Edits to a minibinder against the acetyltransferase YdaF

A loop tyrosine, flanked by a leucine and a tryptophan, marks the binding site studied here on ribosomal N-acetyltransferase YdaF from Actinomycetes. The site also takes in a helix rich in charged residues and parts of several strands. All structures and binding outcomes below were predicted, not measured.

Target sequence: MLRPAYPIRTARLLLRAFTPADLDELNDFQSRPEVARFLYWEPRSREESALALEARIRNSTLETEGEFLAVAVELAETGQLIGDLNLQWLSRAHRQGEFGFVFHPDHQGKGYASESATELLRLGFEELGLHRICGRCDARNTASWRLMERLGLRREAHLREAEVFKGEWGDEFVYAMLEDEWKSRCGTM

Starting minibinder, 63 residues: VVIRQIRPRRYIVTTPDGKKFPVSVVTPRTLELAERLDASTDPDEQRRILRDLLREVFKQNPR

In the starting model, the binder's strands gathered around target Tyr40, and its second helix lay along the target helix bearing Leu51. Each round edited the parent sequence, meaning the best binder so far, and was judged against it.

Round 1 made I6V in the binder's first strand, where Ile6 rested against target Tyr40. The edit seemed neutral for predicted binding and was set aside. Valine only grazed target Tyr40 and Glu163, suggesting that the missing carbon had contributed little.

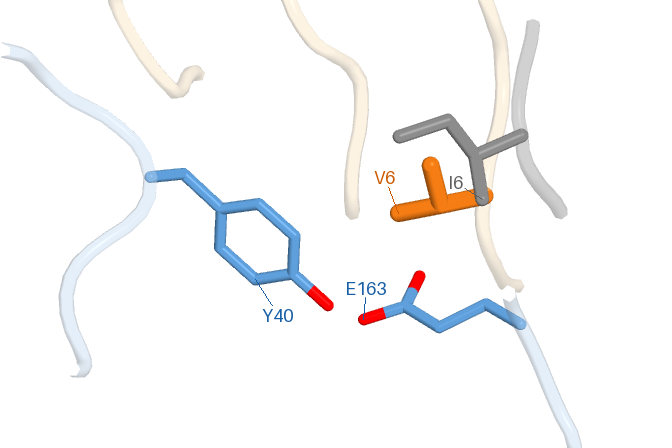
I6V beside target Tyr40 and Glu163, with the old side chain gray, the new one orange and target residues blue. Only one of the repeated predictions is pictured each time, with dashes for its possible hydrogen bonds; the text goes by what most predictions agree on, which may be fewer bonds.

Round 2 made R9Q/R63Q at two loop positions. Arg9 had no lasting contact, while Arg63 formed backbone-mediated hydrogen bonds with target Trp41, Arg44 and Phe99. The pair yielded a far tighter predicted binder, which became the parent sequence. Gln9 lay against target Leu90 and hydrogen-bonded to its backbone, and the Gln63 backbone bonded to target Arg44 and Arg56. Binder Arg7 gained a salt bridge to target Glu98, and binder Lys19 and Lys20 gained hydrogen bonds to target Pro43 and Glu42. Neutral side chains may suit this arginine-rich site, but neither edit could be credited alone.

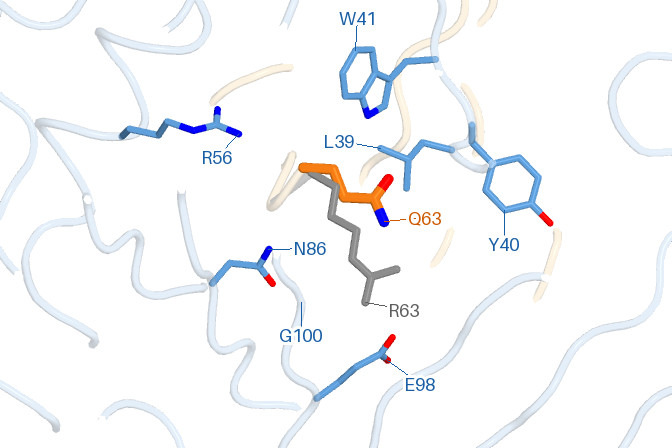
R63Q with target residues including Trp41, Arg56 and Asn86.

Round 3 made R51S in the second helix, where Arg51 brushed target Glu47 and Leu51. Binding was predicted to be looser than for the parent sequence. Serine found no stable partner, and binder Lys19 lost its bond to target Pro43, so the arginine may have steadied the interface indirectly.

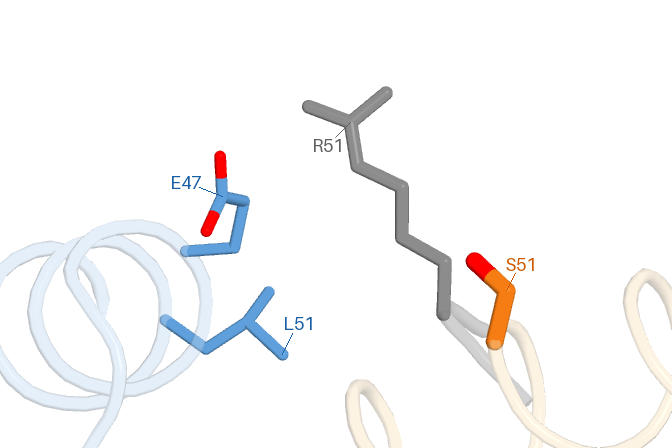
R51S beside target Glu47 and Leu51.

Round 4 made F58D in the same helix, where Phe58 nestled against target Arg44, Leu51 and Ala52. The modelled complex appeared far less stable. Aspartate paired with target Arg58, the binder shifted, and contacts from its first strand to target Tyr40 and Glu98 were lost. A salt bridge apparently could not replace the ring's nonpolar packing.

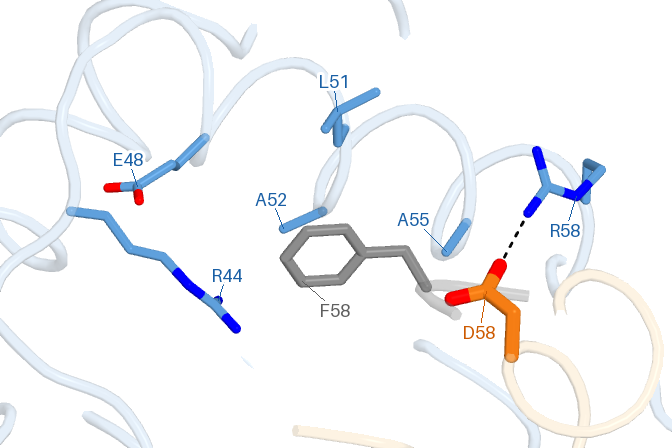
F58D with target Arg44, Leu51, Ala52 and Arg58.

Round 5 made K59V, replacing a helix lysine in light contact with target Ala55, Arg58, Asn59 and Phe68. This left the binder's predicted hold looser. The Val59 backbone bonded to target Asn59, but binder Lys20 lost touch with target Glu42. A short, branched side chain may fit this polar helix position poorly.

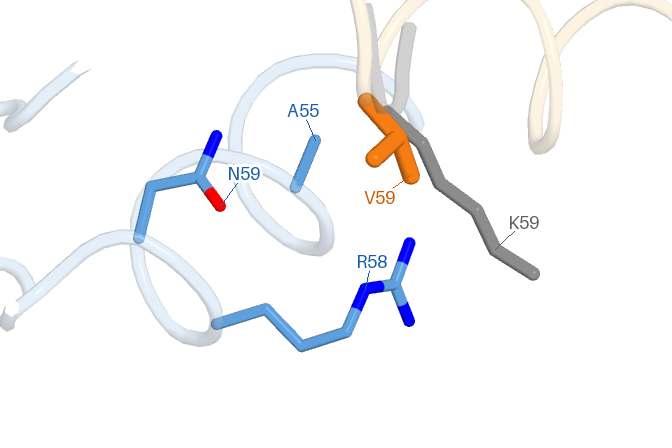
K59V beside target Ala55, Arg58 and Asn59.

Round 6 made P22Q/Q63R. Pro22, in the third strand, sat against target Tyr40 and Trp41, and the Gln63 backbone bonded to target Arg44 and Arg56. The pair made for a far worse predicted binder. Of those partners, Gln22 kept only Tyr40, while Arg63 kept Arg44 and added target Leu39. Binder Gln9 also lost its bond to target Leu90. Either edit could have unsettled the fit.

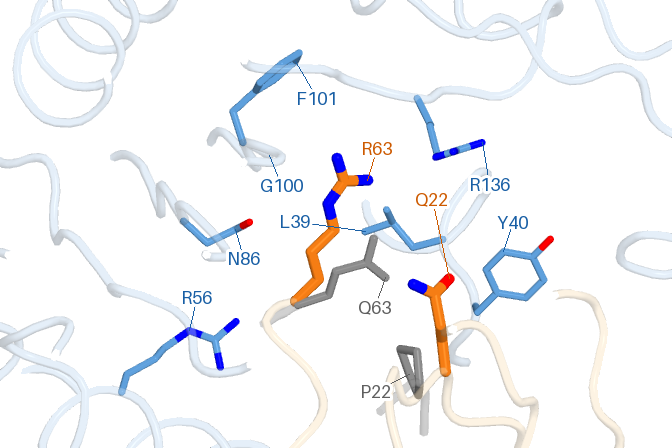
P22Q/Q63R with target residues including Leu39, Tyr40 and Arg56.

Round 7 made R51L, again replacing the arginine that skimmed target Glu47 and Leu51. The edit seemed to hurt predicted binding. Leucine scarcely reached target Leu51, and binder Lys19 again lost its bond to target Pro43. With serine also unfavorable, arginine's length or charge probably mattered.

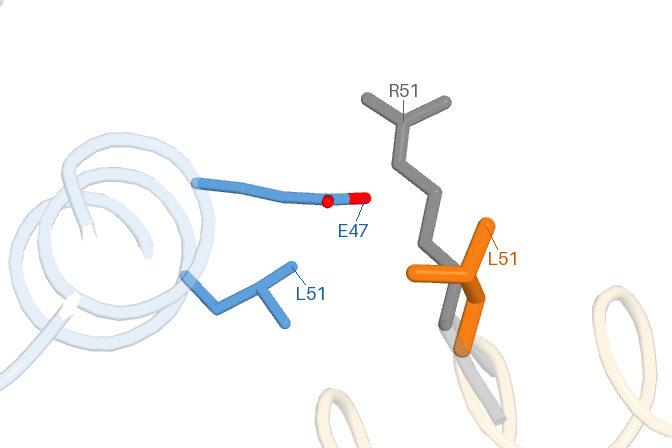
R51L beside target Glu47 and Leu51.

Round 8 made N61S in the binder's tail, where Asn61 lightly touched target Arg44, Arg56 and Phe68. It yielded a tighter predicted binder and was carried forward. Serine kept only a faint contact with Phe68, so the contacts did not explain the gain.

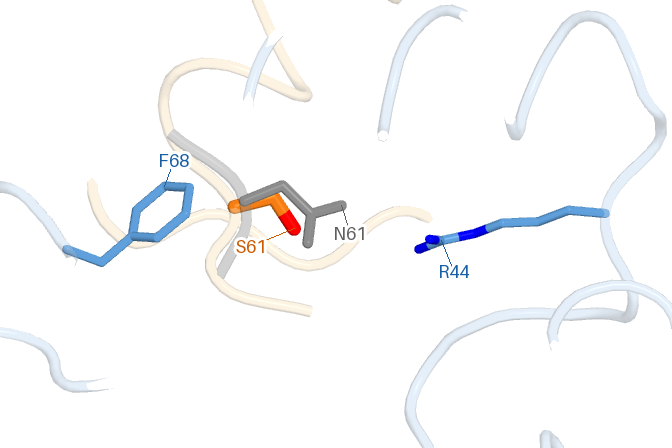
N61S beside target Arg44 and Phe68.

Round 9 made V23T at a third-strand position with no persistent target contact. Binding was predicted to be tighter, and the edit joined the parent sequence. Threonine also stayed clear of the target, but binder Arg10 and the Pro62 backbone gained hydrogen bonds to target Gln88 and Arg56, respectively, as some packing was lost elsewhere. The benefit was probably indirect.

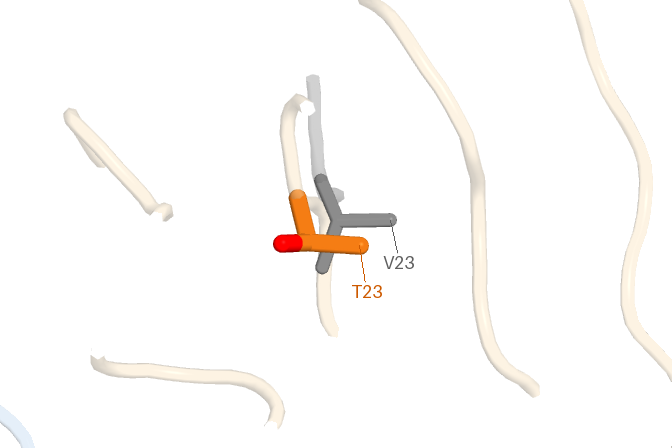
V23T, with no target residue near enough to be drawn.

Round 10 made K20I/K59L. The Lys20 backbone, in the third strand, bonded to target Glu42, and Lys59 sat near the like charge of target Arg58. The modelled complex appeared less stable. Ile20 packed against target Tyr40, Trp41 and Glu42, and Leu59 against Arg58, but the bond to Glu42 vanished, as did that from binder Pro62 to target Arg56. The added packing may not have repaid those losses, and the two edits' shares were unresolved.

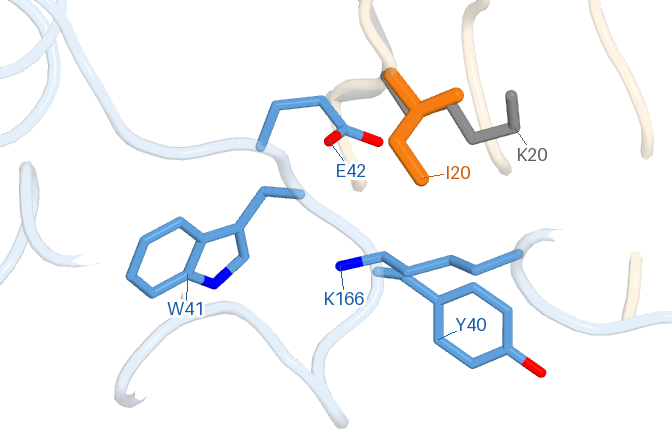
K20I beside target Tyr40, Trp41 and Glu42.

Round 11 made Q60M at the end of the second helix, where Gln60 leaned on target Glu67. This left the predicted hold about as it was, and glutamine stayed. Methionine touched both Gly66 and Glu67 of the target, apparently to little benefit.

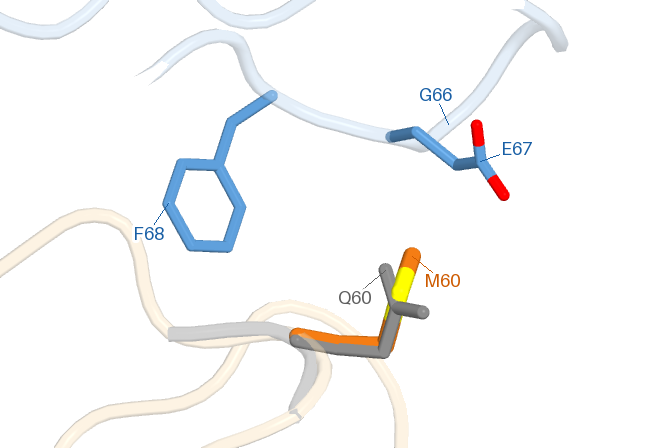
Q60M beside target Gly66, Glu67 and Phe68.

Round 12 made R7K/L54R. Arg7, in the first strand, bridged target Glu98 and Glu172 while lying against target Arg136, and helix residue Leu54 grazed target Glu48 and Leu51. The pair made for a far worse predicted binder. Lys7 remained near Arg136 but bridged only Glu172, Arg54 added no contacts, and binder Arg10, Lys19 and Lys20 lost hydrogen bonds. Arginine's broad charged group may span the two glutamates better, although L54R could also have contributed.

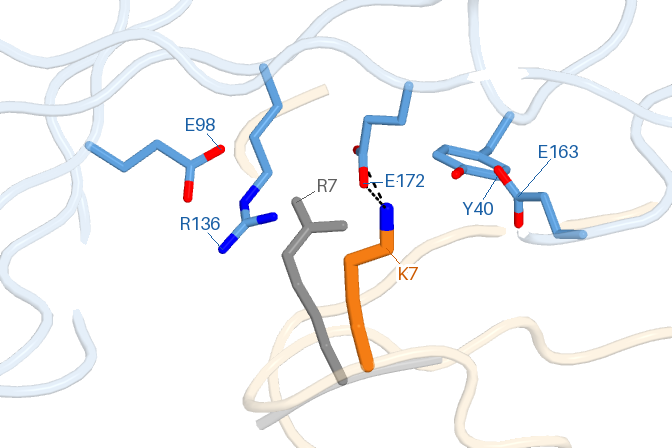
R7K with target residues including Glu98, Arg136 and Glu172.

Round 13 made P22W, replacing the proline against target Tyr40 and Trp41. The edit seemed to hurt predicted binding severely. Tryptophan met only Tyr40, and links from binder Arg4 to target Glu163 and from binder Lys20 to target Glu42 broke. Glutamine had also missed Trp41, suggesting that compact proline fitted both aromatic residues better.

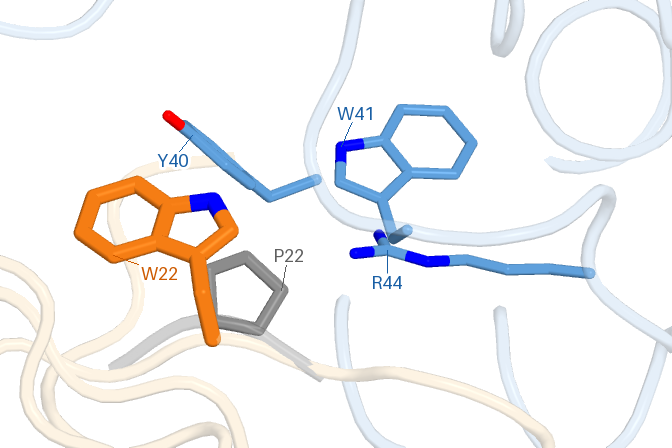
P22W beside target Tyr40, Trp41 and Arg44.

Round 14 made K59R at the lysine near target Arg58. Predicted binding was about indistinguishable from that of the parent sequence, which was retained. Arginine kept the same like-charge pairing. Given the valine and leucine variants, a long polar side chain seemed preferable despite possible repulsion.

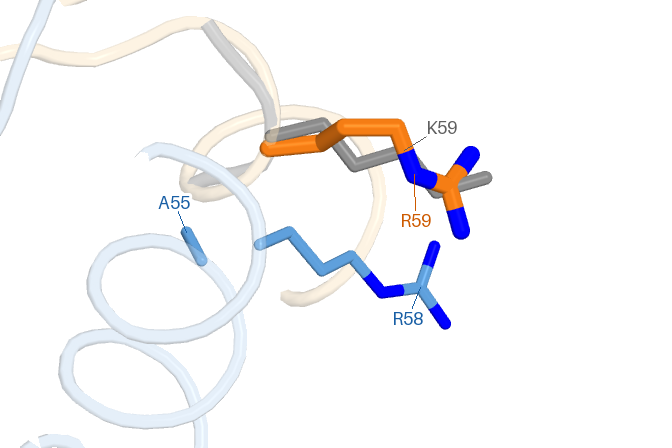
K59R beside target Ala55 and Arg58.

Round 15 made F58V, replacing the ring seated among target Arg44, Leu51 and Ala52. The modelled complex appeared less stable. Valine reached only Leu51, suggesting that the position needed size as well as nonpolar character.

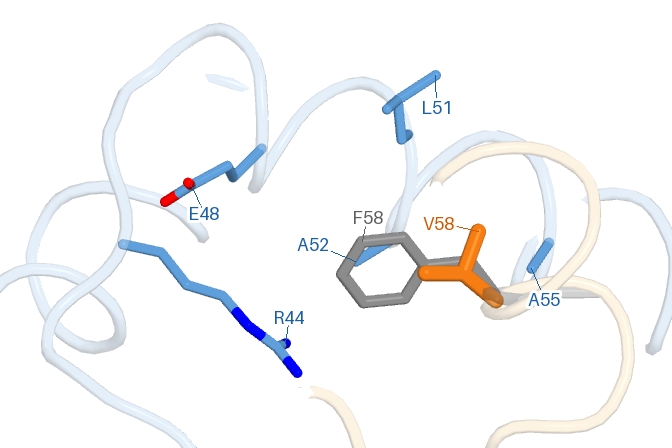
F58V with target Arg44, Leu51 and Ala52.

Round 16 made L54I, where leucine made glancing contact with target Glu48 and Leu51. This left the predicted hold essentially unchanged, and leucine stayed. Isoleucine settled more closely against Leu51, but the two similar side chains appeared interchangeable.

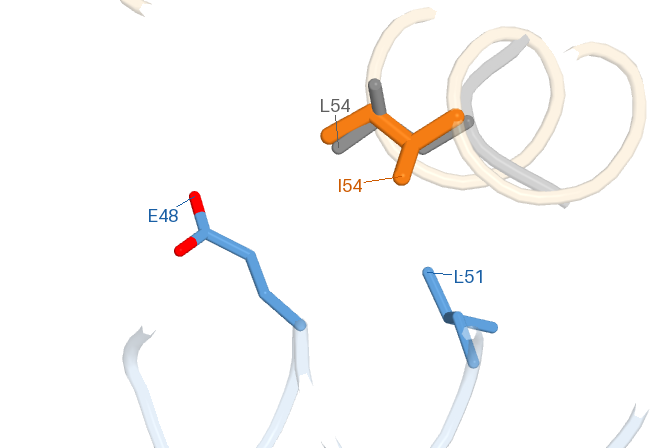
L54I beside target Glu48 and Leu51.

Round 17 made F58P at the phenylalanine contacting target Arg44, Leu51 and Ala52. It made for a far worse predicted binder. The variant could not be placed reliably on the target, so its contacts were unknown. Proline removed the ring and probably also distorted the helix.

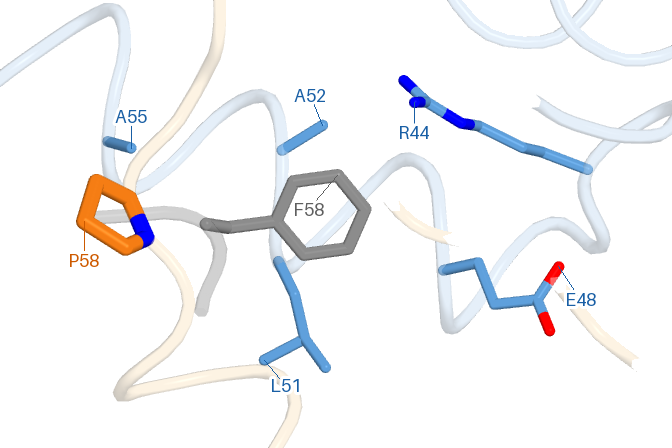
F58P laid onto the parent sequence's pose, near target Arg44, Leu51 and Ala52.

Round 18 made R55Q/P62F. Helix residue Arg55 lay against target Leu51 and formed a salt bridge with target Glu54. Tail residue Pro62 rested on target Phe68 and Asn86, its backbone bonding to target Arg56 and Asn86. The pair made for a much weaker predicted binder. Gln55 kept only Leu51 and Phe62 only the Asn86 bond, while binder Gln63 gained contacts with target Leu39, Tyr40 and Trp41. The lost salt bridge, the rearranged tail or both may have been responsible.

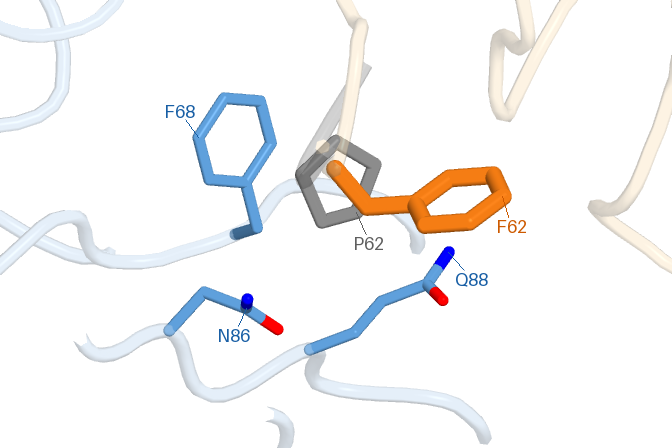
P62F beside target Phe68, Asn86 and Gln88.

The best design overall carried R9Q/V23T/N61S/R63Q and was predicted to bind far better than the start.

Final sequence: VVIRQIRPQRYIVTTPDGKKFPTSVVTPRTLELAERLDASTDPDEQRRILRDLLREVFKQSPQ

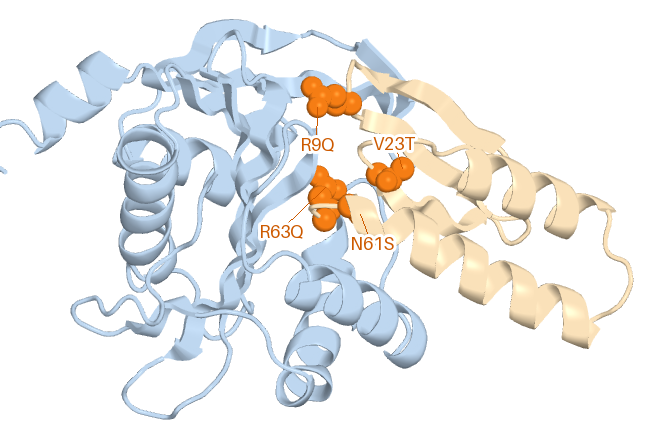
The whole final complex, with the target pale blue, the binder pale orange and side chains that differ from the start as orange spheres.

The predictions favored a binder with a large aromatic residue at position 58 against target Arg44, Leu51 and Ala52, and a compact proline at 22 against target Tyr40 and Trp41, with binder Ile6 and Ile12 also meeting the tyrosine. Paired edits gave less certain support for Arg7 between target Glu98 and Glu172, Arg55 opposite target Glu54, Pro62 against target Phe68 and Asn86, and glutamines at 9 and 63. Binder Thr23, Ser61 and Arg51 were preferred despite little or no direct contact, position 59 accepted lysine or arginine, and positions 6, 54 and 60 tolerated side chains of similar size. The predictions argued against shrinking Phe58, especially to aspartate or proline, enlarging Pro22, or trading the long basic side chains at 51 and 59 for short or nonpolar ones.